The target was the polymerase beta nucleotidyltransferase domain-containing protein from Clostridia.

Target sequence: MKRGGKIIKDDITFALRRYFAKKENVPFAYLFGSYAREKQKESSDIDIAVYLSGTPQDEFFKCKLEFKTELEEIFKKPVDVVIMNSAPPLLNHEIFKDGVLIKNADPSLLSDFRRKNFYFYLDQMYIINTYLKSTKEKIREKLR

Starting antibody Fv, with its heavy chain (HC) and light chain (LC) each numbered sequentially: VH: QVQLQESGPGLVKPSQTLSLTCSFSGFDPNPLIAILGWIRQPSGKGLEWLAYIIPDAFKGYNPSLKSRLTISKDTSKNQVSLKITSVTAADTAVYFCARIEGQFFRYWGQGTLVTVSS VL: DIQMTQSTSSLSASVGDRVTITCRASQRVGKELAWYQQKPGKAVKLLIYYVNELQSGVPSRFSGSGSGTDYTLTISSLQQEDFATYFCQQAEQDPFTFGQGTKLEIK

All structures and outcomes were computed rather than measured, with each effect judged by comparing predicted interfaces.

The first candidate carried HC N30R/F58E. HC N30 had no regular contact with the target, whereas HC F58 lay against target R18, Y19 and I74. In this variant, the predicted bond with the target was far weaker than in the starting design, which remained the running best. No reliable bound arrangement emerged. Replacing an aromatic ring with a carboxylate probably removed useful packing, although the effect of HC N30R could not be separated out.

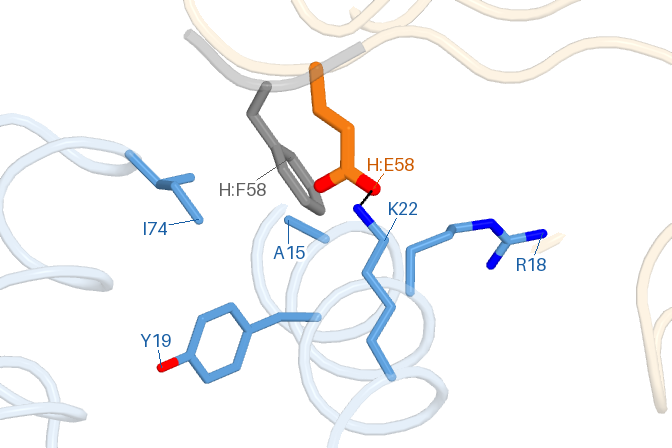
HC F58E is shown with target A15, R18, Y19, K22 and I74, with the old side chain in gray, the new one in orange and the target residues in blue. These views use one predicted model apiece and draw its polar contacts as dashes; the text counts only contacts that most of the models share.

The next candidate, LC E32Y/A91N, changed two residues that had no steady partner on the target. It was predicted to outbind the running best, and both edits were carried forward. LC Y32 rested against target R17, while LC N91 made a backbone hydrogen bond to R17 and a hydrogen bond to R18. HC Q103 also began to engage target D10 and T13. A tyrosine ring offers a broad surface for an arginine to lie on, which may have helped, but this comparison could not divide the credit.

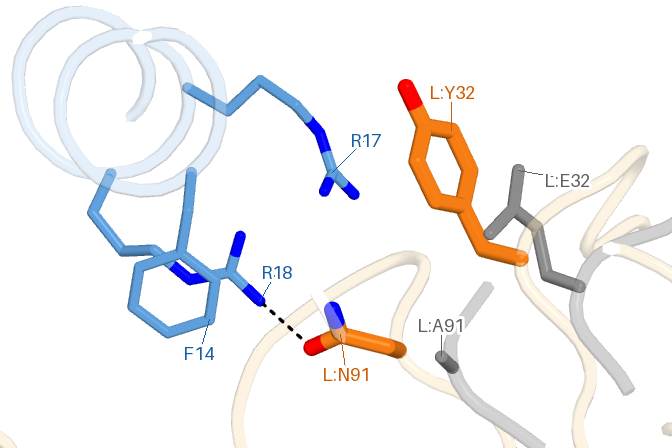
LC A91N and LC E32Y are shown with target F14, R17 and R18.

HC P55N replaced a CDR-H2 proline that made no consistent contact with the target. Predicted affinity increased greatly over the running best, and the edit was kept. HC N55 formed a hydrogen bond to the backbone of target I74. Elsewhere, HC A57 settled against target E73, and HC E101 gained packing and a salt bridge with target R3. Unlike proline, asparagine can donate hydrogen bonds and leaves the backbone fairly free, so it plausibly both anchored the loop and let it sit better.

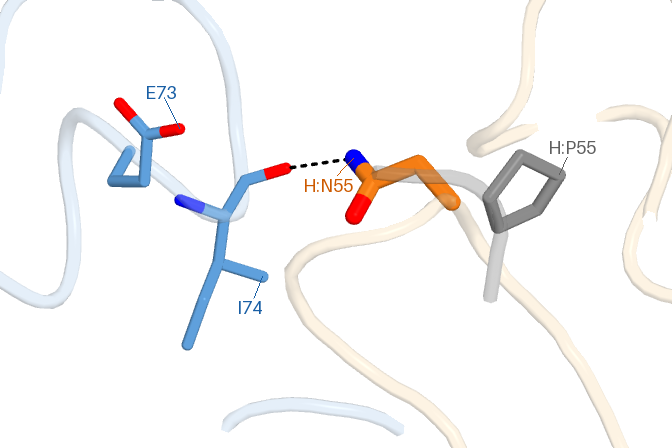
HC P55N is shown with target E73 and I74.

HC A57D/G102K put charges on two small residues. HC A57 had lain against target E73, and HC G102 had only grazed target D10 and D11. Modelled target engagement was greatly reduced relative to the running best, so neither edit was kept. HC D57 formed a salt bridge with target K76 and HC K102 touched D10, but HC E101 lost its packing against R3 and HC Q103 its packing against D10. The lysine may have crowded CDR-H3, or the aspartate may have sat poorly beside the acidic target E73. A new salt bridge did not guarantee a better interface.

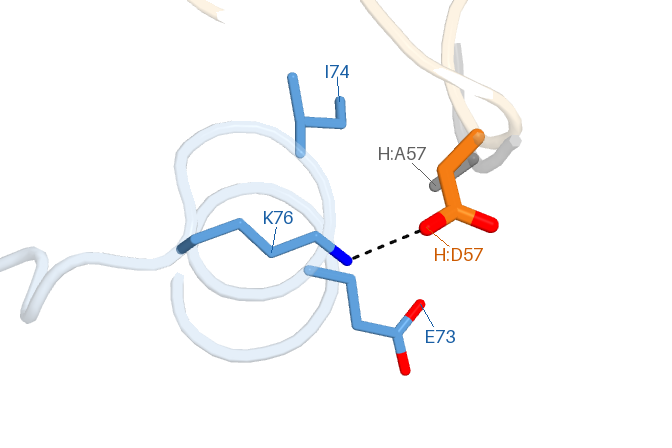
HC A57D is shown with target E73, I74 and K76.

In HC L32N/Y52P, the old leucine had contacted target I7 and F75, and the old tyrosine target F14 and R18. The edits yielded a binder expected to grip the target far less firmly than the running best, and they were dropped. The antibody could not be placed on the target with confidence. Asparagine probably suited the nonpolar patch poorly, while proline removed an aromatic ring and may have distorted the backbone. Either could have been enough.

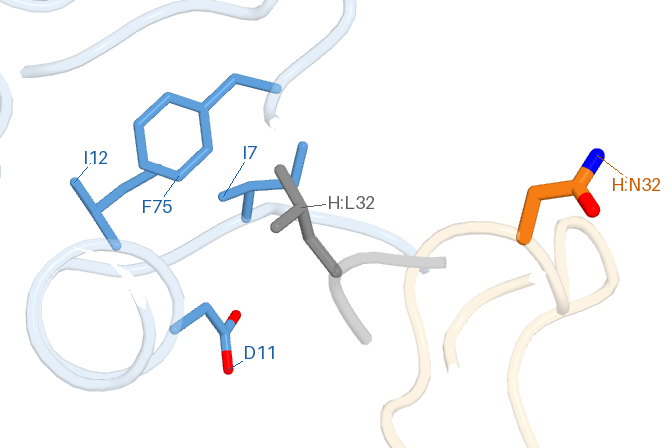
HC L32N is shown with target I7, D11, I12 and F75, with the variant laid onto the earlier design's pose.

HC L32I changed that same leucine, still against target I7 and F75, to its isomer. For this variant, the interface was predicted to bind about as well, and the running best stood. HC I32 kept both contacts and also reached target D11, while HC E101 lost its packing against target R3. The site seemed to accept a differently shaped side chain of similar size and hydrophobicity.

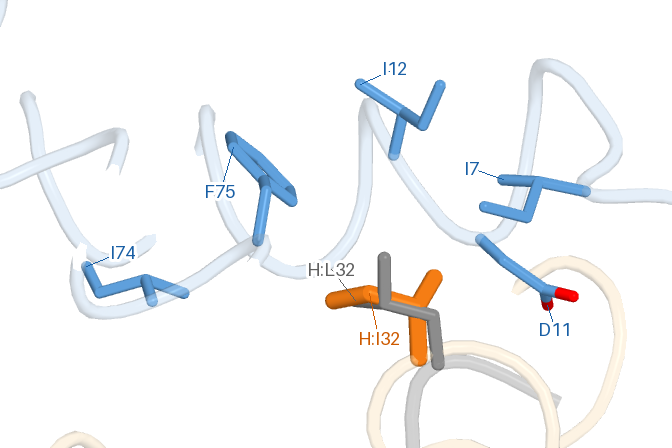
HC L32I is shown with target I7, D11, I12, I74 and F75.

HC L36W enlarged a residue that had no lasting contact with the target. In this variant, the computed bond was stronger than in the running best, and the edit was carried forward. HC W36 had no steady target partner either. HC L32 exchanged target F75 for Y35, and HC R99 no longer sat close to the similarly charged target R3. The tryptophan may have repositioned the loops from within the antibody, but direct contacts did not explain the gain.

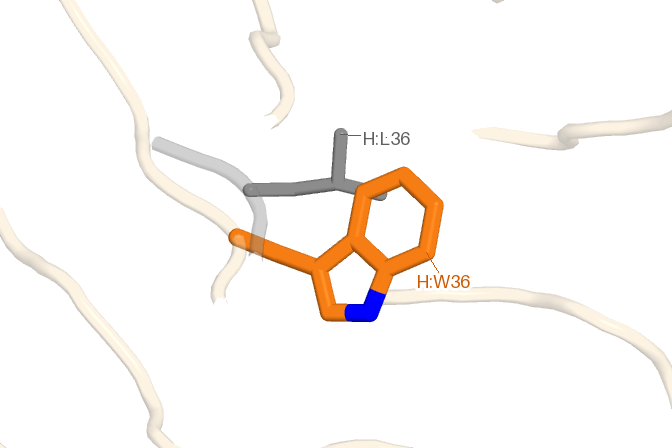
HC L36W is shown, with no target residue close enough to be drawn.

The next candidate combined HC D28L with LC N91E/D94R. HC D28 had no regular target contact, LC N91 had hydrogen-bonded to target R17 and R18, and LC D94 had formed a salt bridge with R18. This binder was predicted to underperform the running best by a wide margin and was set aside. No dependable complex was obtained. Reversing the charge at LC 94 would turn attraction to target R18 into repulsion, a likely cause, though the other edits could have contributed.

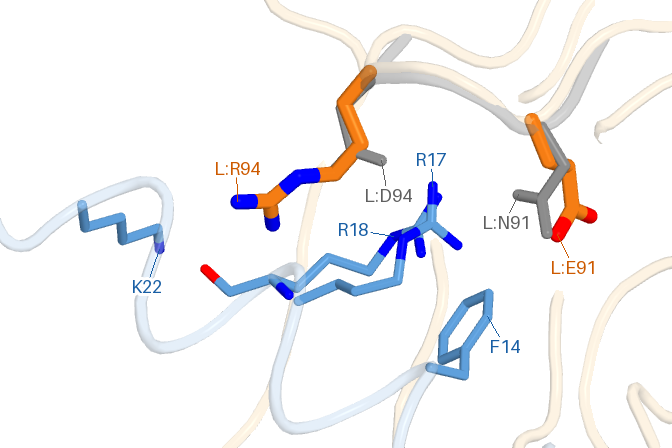
LC N91E and LC D94R are shown with target F14, R17, R18 and K22, with the variant laid onto the earlier design's pose.

HC G102S/Q103T altered neighboring CDR-H3 residues. HC G102 had by then made a backbone hydrogen bond to target D11, while HC Q103 had lain against target D10 and F14 and hydrogen-bonded to T13, R17 and the D10 backbone. Predicted affinity was roughly maintained, and the running best was unchanged. HC S102 kept the backbone bond and added packing and a hydrogen bond with target D10, but HC T103 only brushed the target. HC A57 also left target E73, and LC N91 lost its backbone bond to R17. Gains and losses may have cancelled, or the glutamine's contacts may have been worth less than they appeared.

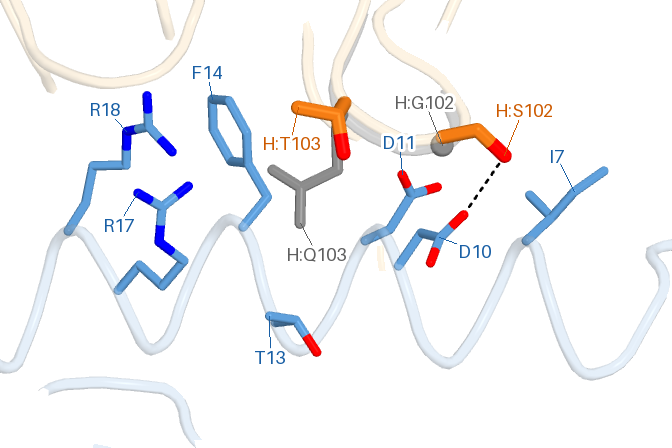
HC Q103T and HC G102S are shown with target I7, D10, D11, T13, F14, R17 and R18.

LC N91A restored the original alanine in place of an asparagine that had made backbone hydrogen bonds to target R17 and R18 and a side-chain bond to R18. Modelled engagement was comparable to that of the running best, which kept its asparagine. LC A91 retained the backbone bonds, and several HC contacts shifted. The amide therefore looked dispensable, hinting that LC E32Y had mattered more when the two positions were first changed together.

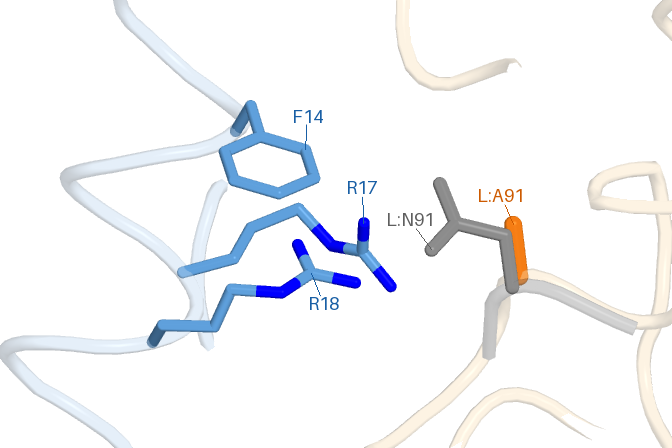
LC N91A is shown with target F14, R17 and R18.

HC Q103T was then joined with LC N91S/F96L. HC Q103 had engaged target D10, T13, F14 and R17, LC N91 had bonded to R17 and R18, and LC F96 had rested on F14 and R18. The edits yielded a binder predicted to grip the target more firmly, and it became the running best. HC T103 made a backbone hydrogen bond to target D11, LC S91 made one to R18, and LC L96 stayed against F14. HC A57 gained target I74, while HC F58 lost Y19. Three smaller side chains may have fitted better around the target helix, but no single edit could be credited.

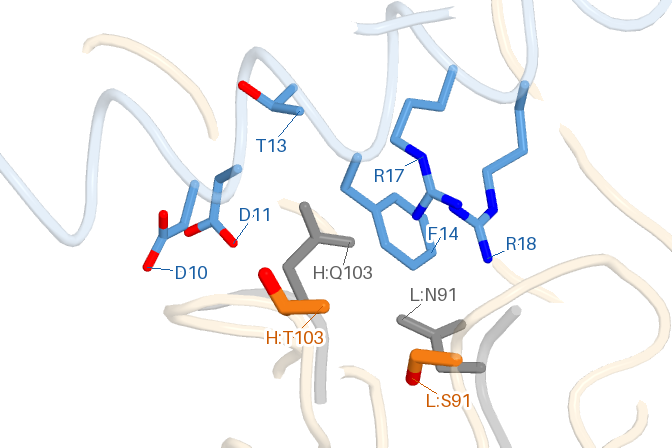
HC Q103T and LC N91S are shown with target D10, D11, T13, F14, R17 and R18.

Another candidate paired HC G26S/I100Y with LC D94T. HC G26 had made only glancing contact with target M1, HC I100 had lain against F14, and LC D94 had held its salt bridge with R18. For this variant, the interface was predicted to bind far worse than in the running best, and the edits were discarded. Its position on the target was too uncertain to assign contacts. Loss of the salt bridge and crowding of target F14 by the larger tyrosine were both plausible reasons.

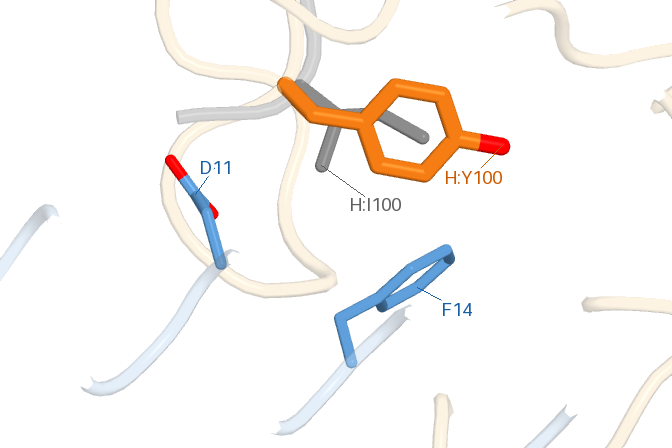
HC I100Y is shown with target D11 and F14, with the variant laid onto the earlier design's pose.

LC E92D shortened an acidic residue that had made a salt bridge and a backbone hydrogen bond with target R17. In this variant, the predicted bond was about as strong as in the running best, which stayed in place. LC D92 preserved both interactions, perhaps because the flexible arginine could adjust to a shorter partner.

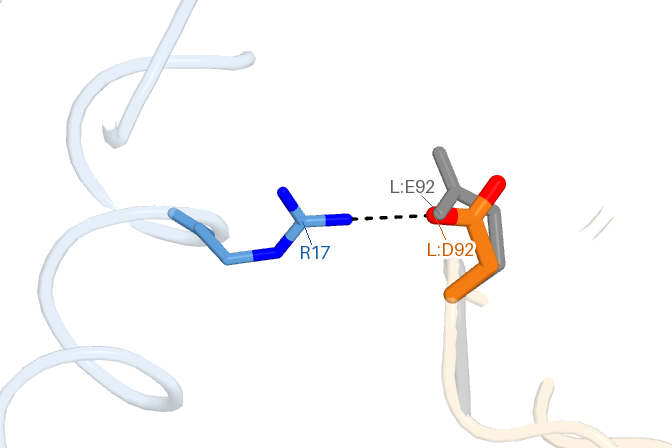
LC E92D is shown with target R17.

HC I35M/Y52F/E101D made a conservative edit in each HC loop. HC I35 had contacted target D11 and F14, HC Y52 had touched F14, and HC E101 had lain against R3 and I7. This binder was predicted to fall far short of the running best and was not kept. It was modelled in a different pose, with HC M35 against target Q124, HC F52 against I127 and Y131, and HC D101 against P89 and F120. The move suggested that these modest changes had between them spoiled the fit at the original site, without revealing which mattered most.

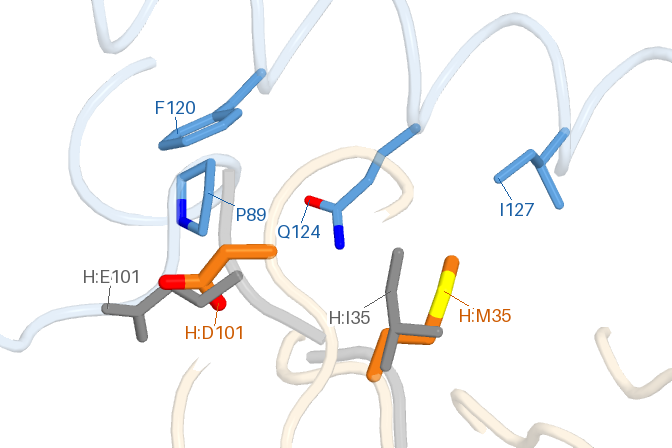
HC E101D and HC I35M are shown with target P89, F120, Q124 and I127, with the old binder laid onto the new pose.

HC I33V/T103Q was combined with LC E92L. HC I33 had contacted target D11, I12 and F75 and made a backbone hydrogen bond to R3. HC T103 had made one to target D11, and LC E92 had held R17 by a salt bridge and a backbone bond. Computed affinity was about maintained, so the running best stood. HC V33 kept target D11 and F75, HC Q103 recovered its contacts with D10, T13, F14 and R17, and LC L92 kept only the backbone bond. HC I35 lost target D11, and LC L96 lost F14. The glutamine may have offset these losses, or the lost contacts, including the salt bridge, may have contributed little.

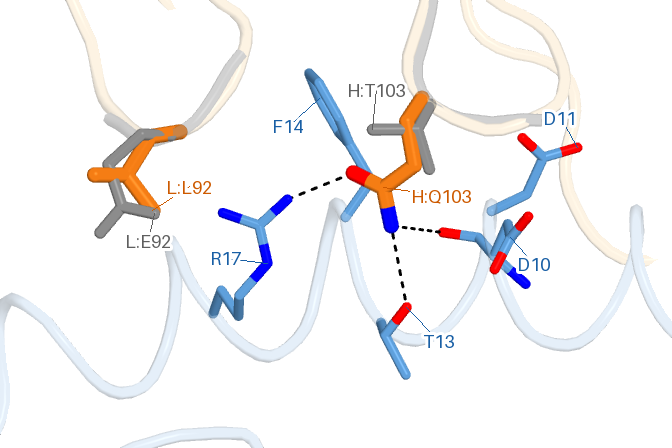
HC T103Q and LC E92L are shown with target D10, D11, T13, F14 and R17.

The best design overall was the candidate made by HC Q103T with LC N91S/F96L. Relative to the start, it carried HC L36W/P55N/Q103T and LC E32Y/A91S/F96L. Its interface was modelled with confidence, and it was predicted to bind far better than the starting design.

Its sequence was: VH: QVQLQESGPGLVKPSQTLSLTCSFSGFDPNPLIAIWGWIRQPSGKGLEWLAYIINDAFKGYNPSLKSRLTISKDTSKNQVSLKITSVTAADTAVYFCARIEGTFFRYWGQGTLVTVSS VL: DIQMTQSTSSLSASVGDRVTITCRASQRVGKYLAWYQQKPGKAVKLLIYYVNELQSGVPSRFSGSGSGTDYTLTISSLQQEDFATYFCQQSEQDPLTFGQGTKLEIK

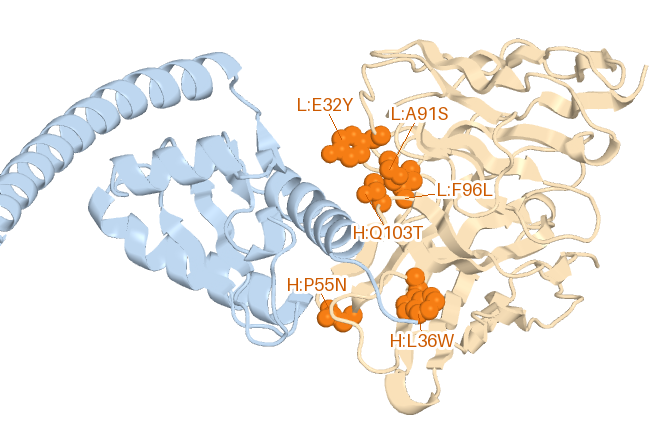
The whole final complex is shown with the target in pale blue, the binder in pale orange and the side chains that differ from the start as orange spheres.

Against this target, the predictions favored a nonpolar center with polar anchors around it. HC I35, HC Y52, HC I100 and LC L96 surrounded target F14 with aliphatic and aromatic side chains. HC I33 covered target I12 and F75, the ring of HC F58 spanned A15, R18 and I74, and HC 32 accepted leucine or isoleucine. The clearest single gain came from asparagine at HC 55, which bonded to the backbone of target E73 and I74. Tryptophan at HC 36 also helped, apparently indirectly.

Around the target's arginines, the favored designs had tyrosine at LC 32 against R17 and aspartate at LC 94 opposite R18. LC 91 and LC 92, which bonded through the backbone, tolerated several side chains, and HC 103 accepted glutamine or threonine. Small residues were favored at HC 57 and HC 102.

The predictions argued against adding charge at HC 57, HC 58 or HC 102, making HC 32 polar, removing the acid at LC 94, or reshaping the HC side chains around target F14. Each of those warnings came from candidates with several edits, so they were less certain than the lessons from single changes.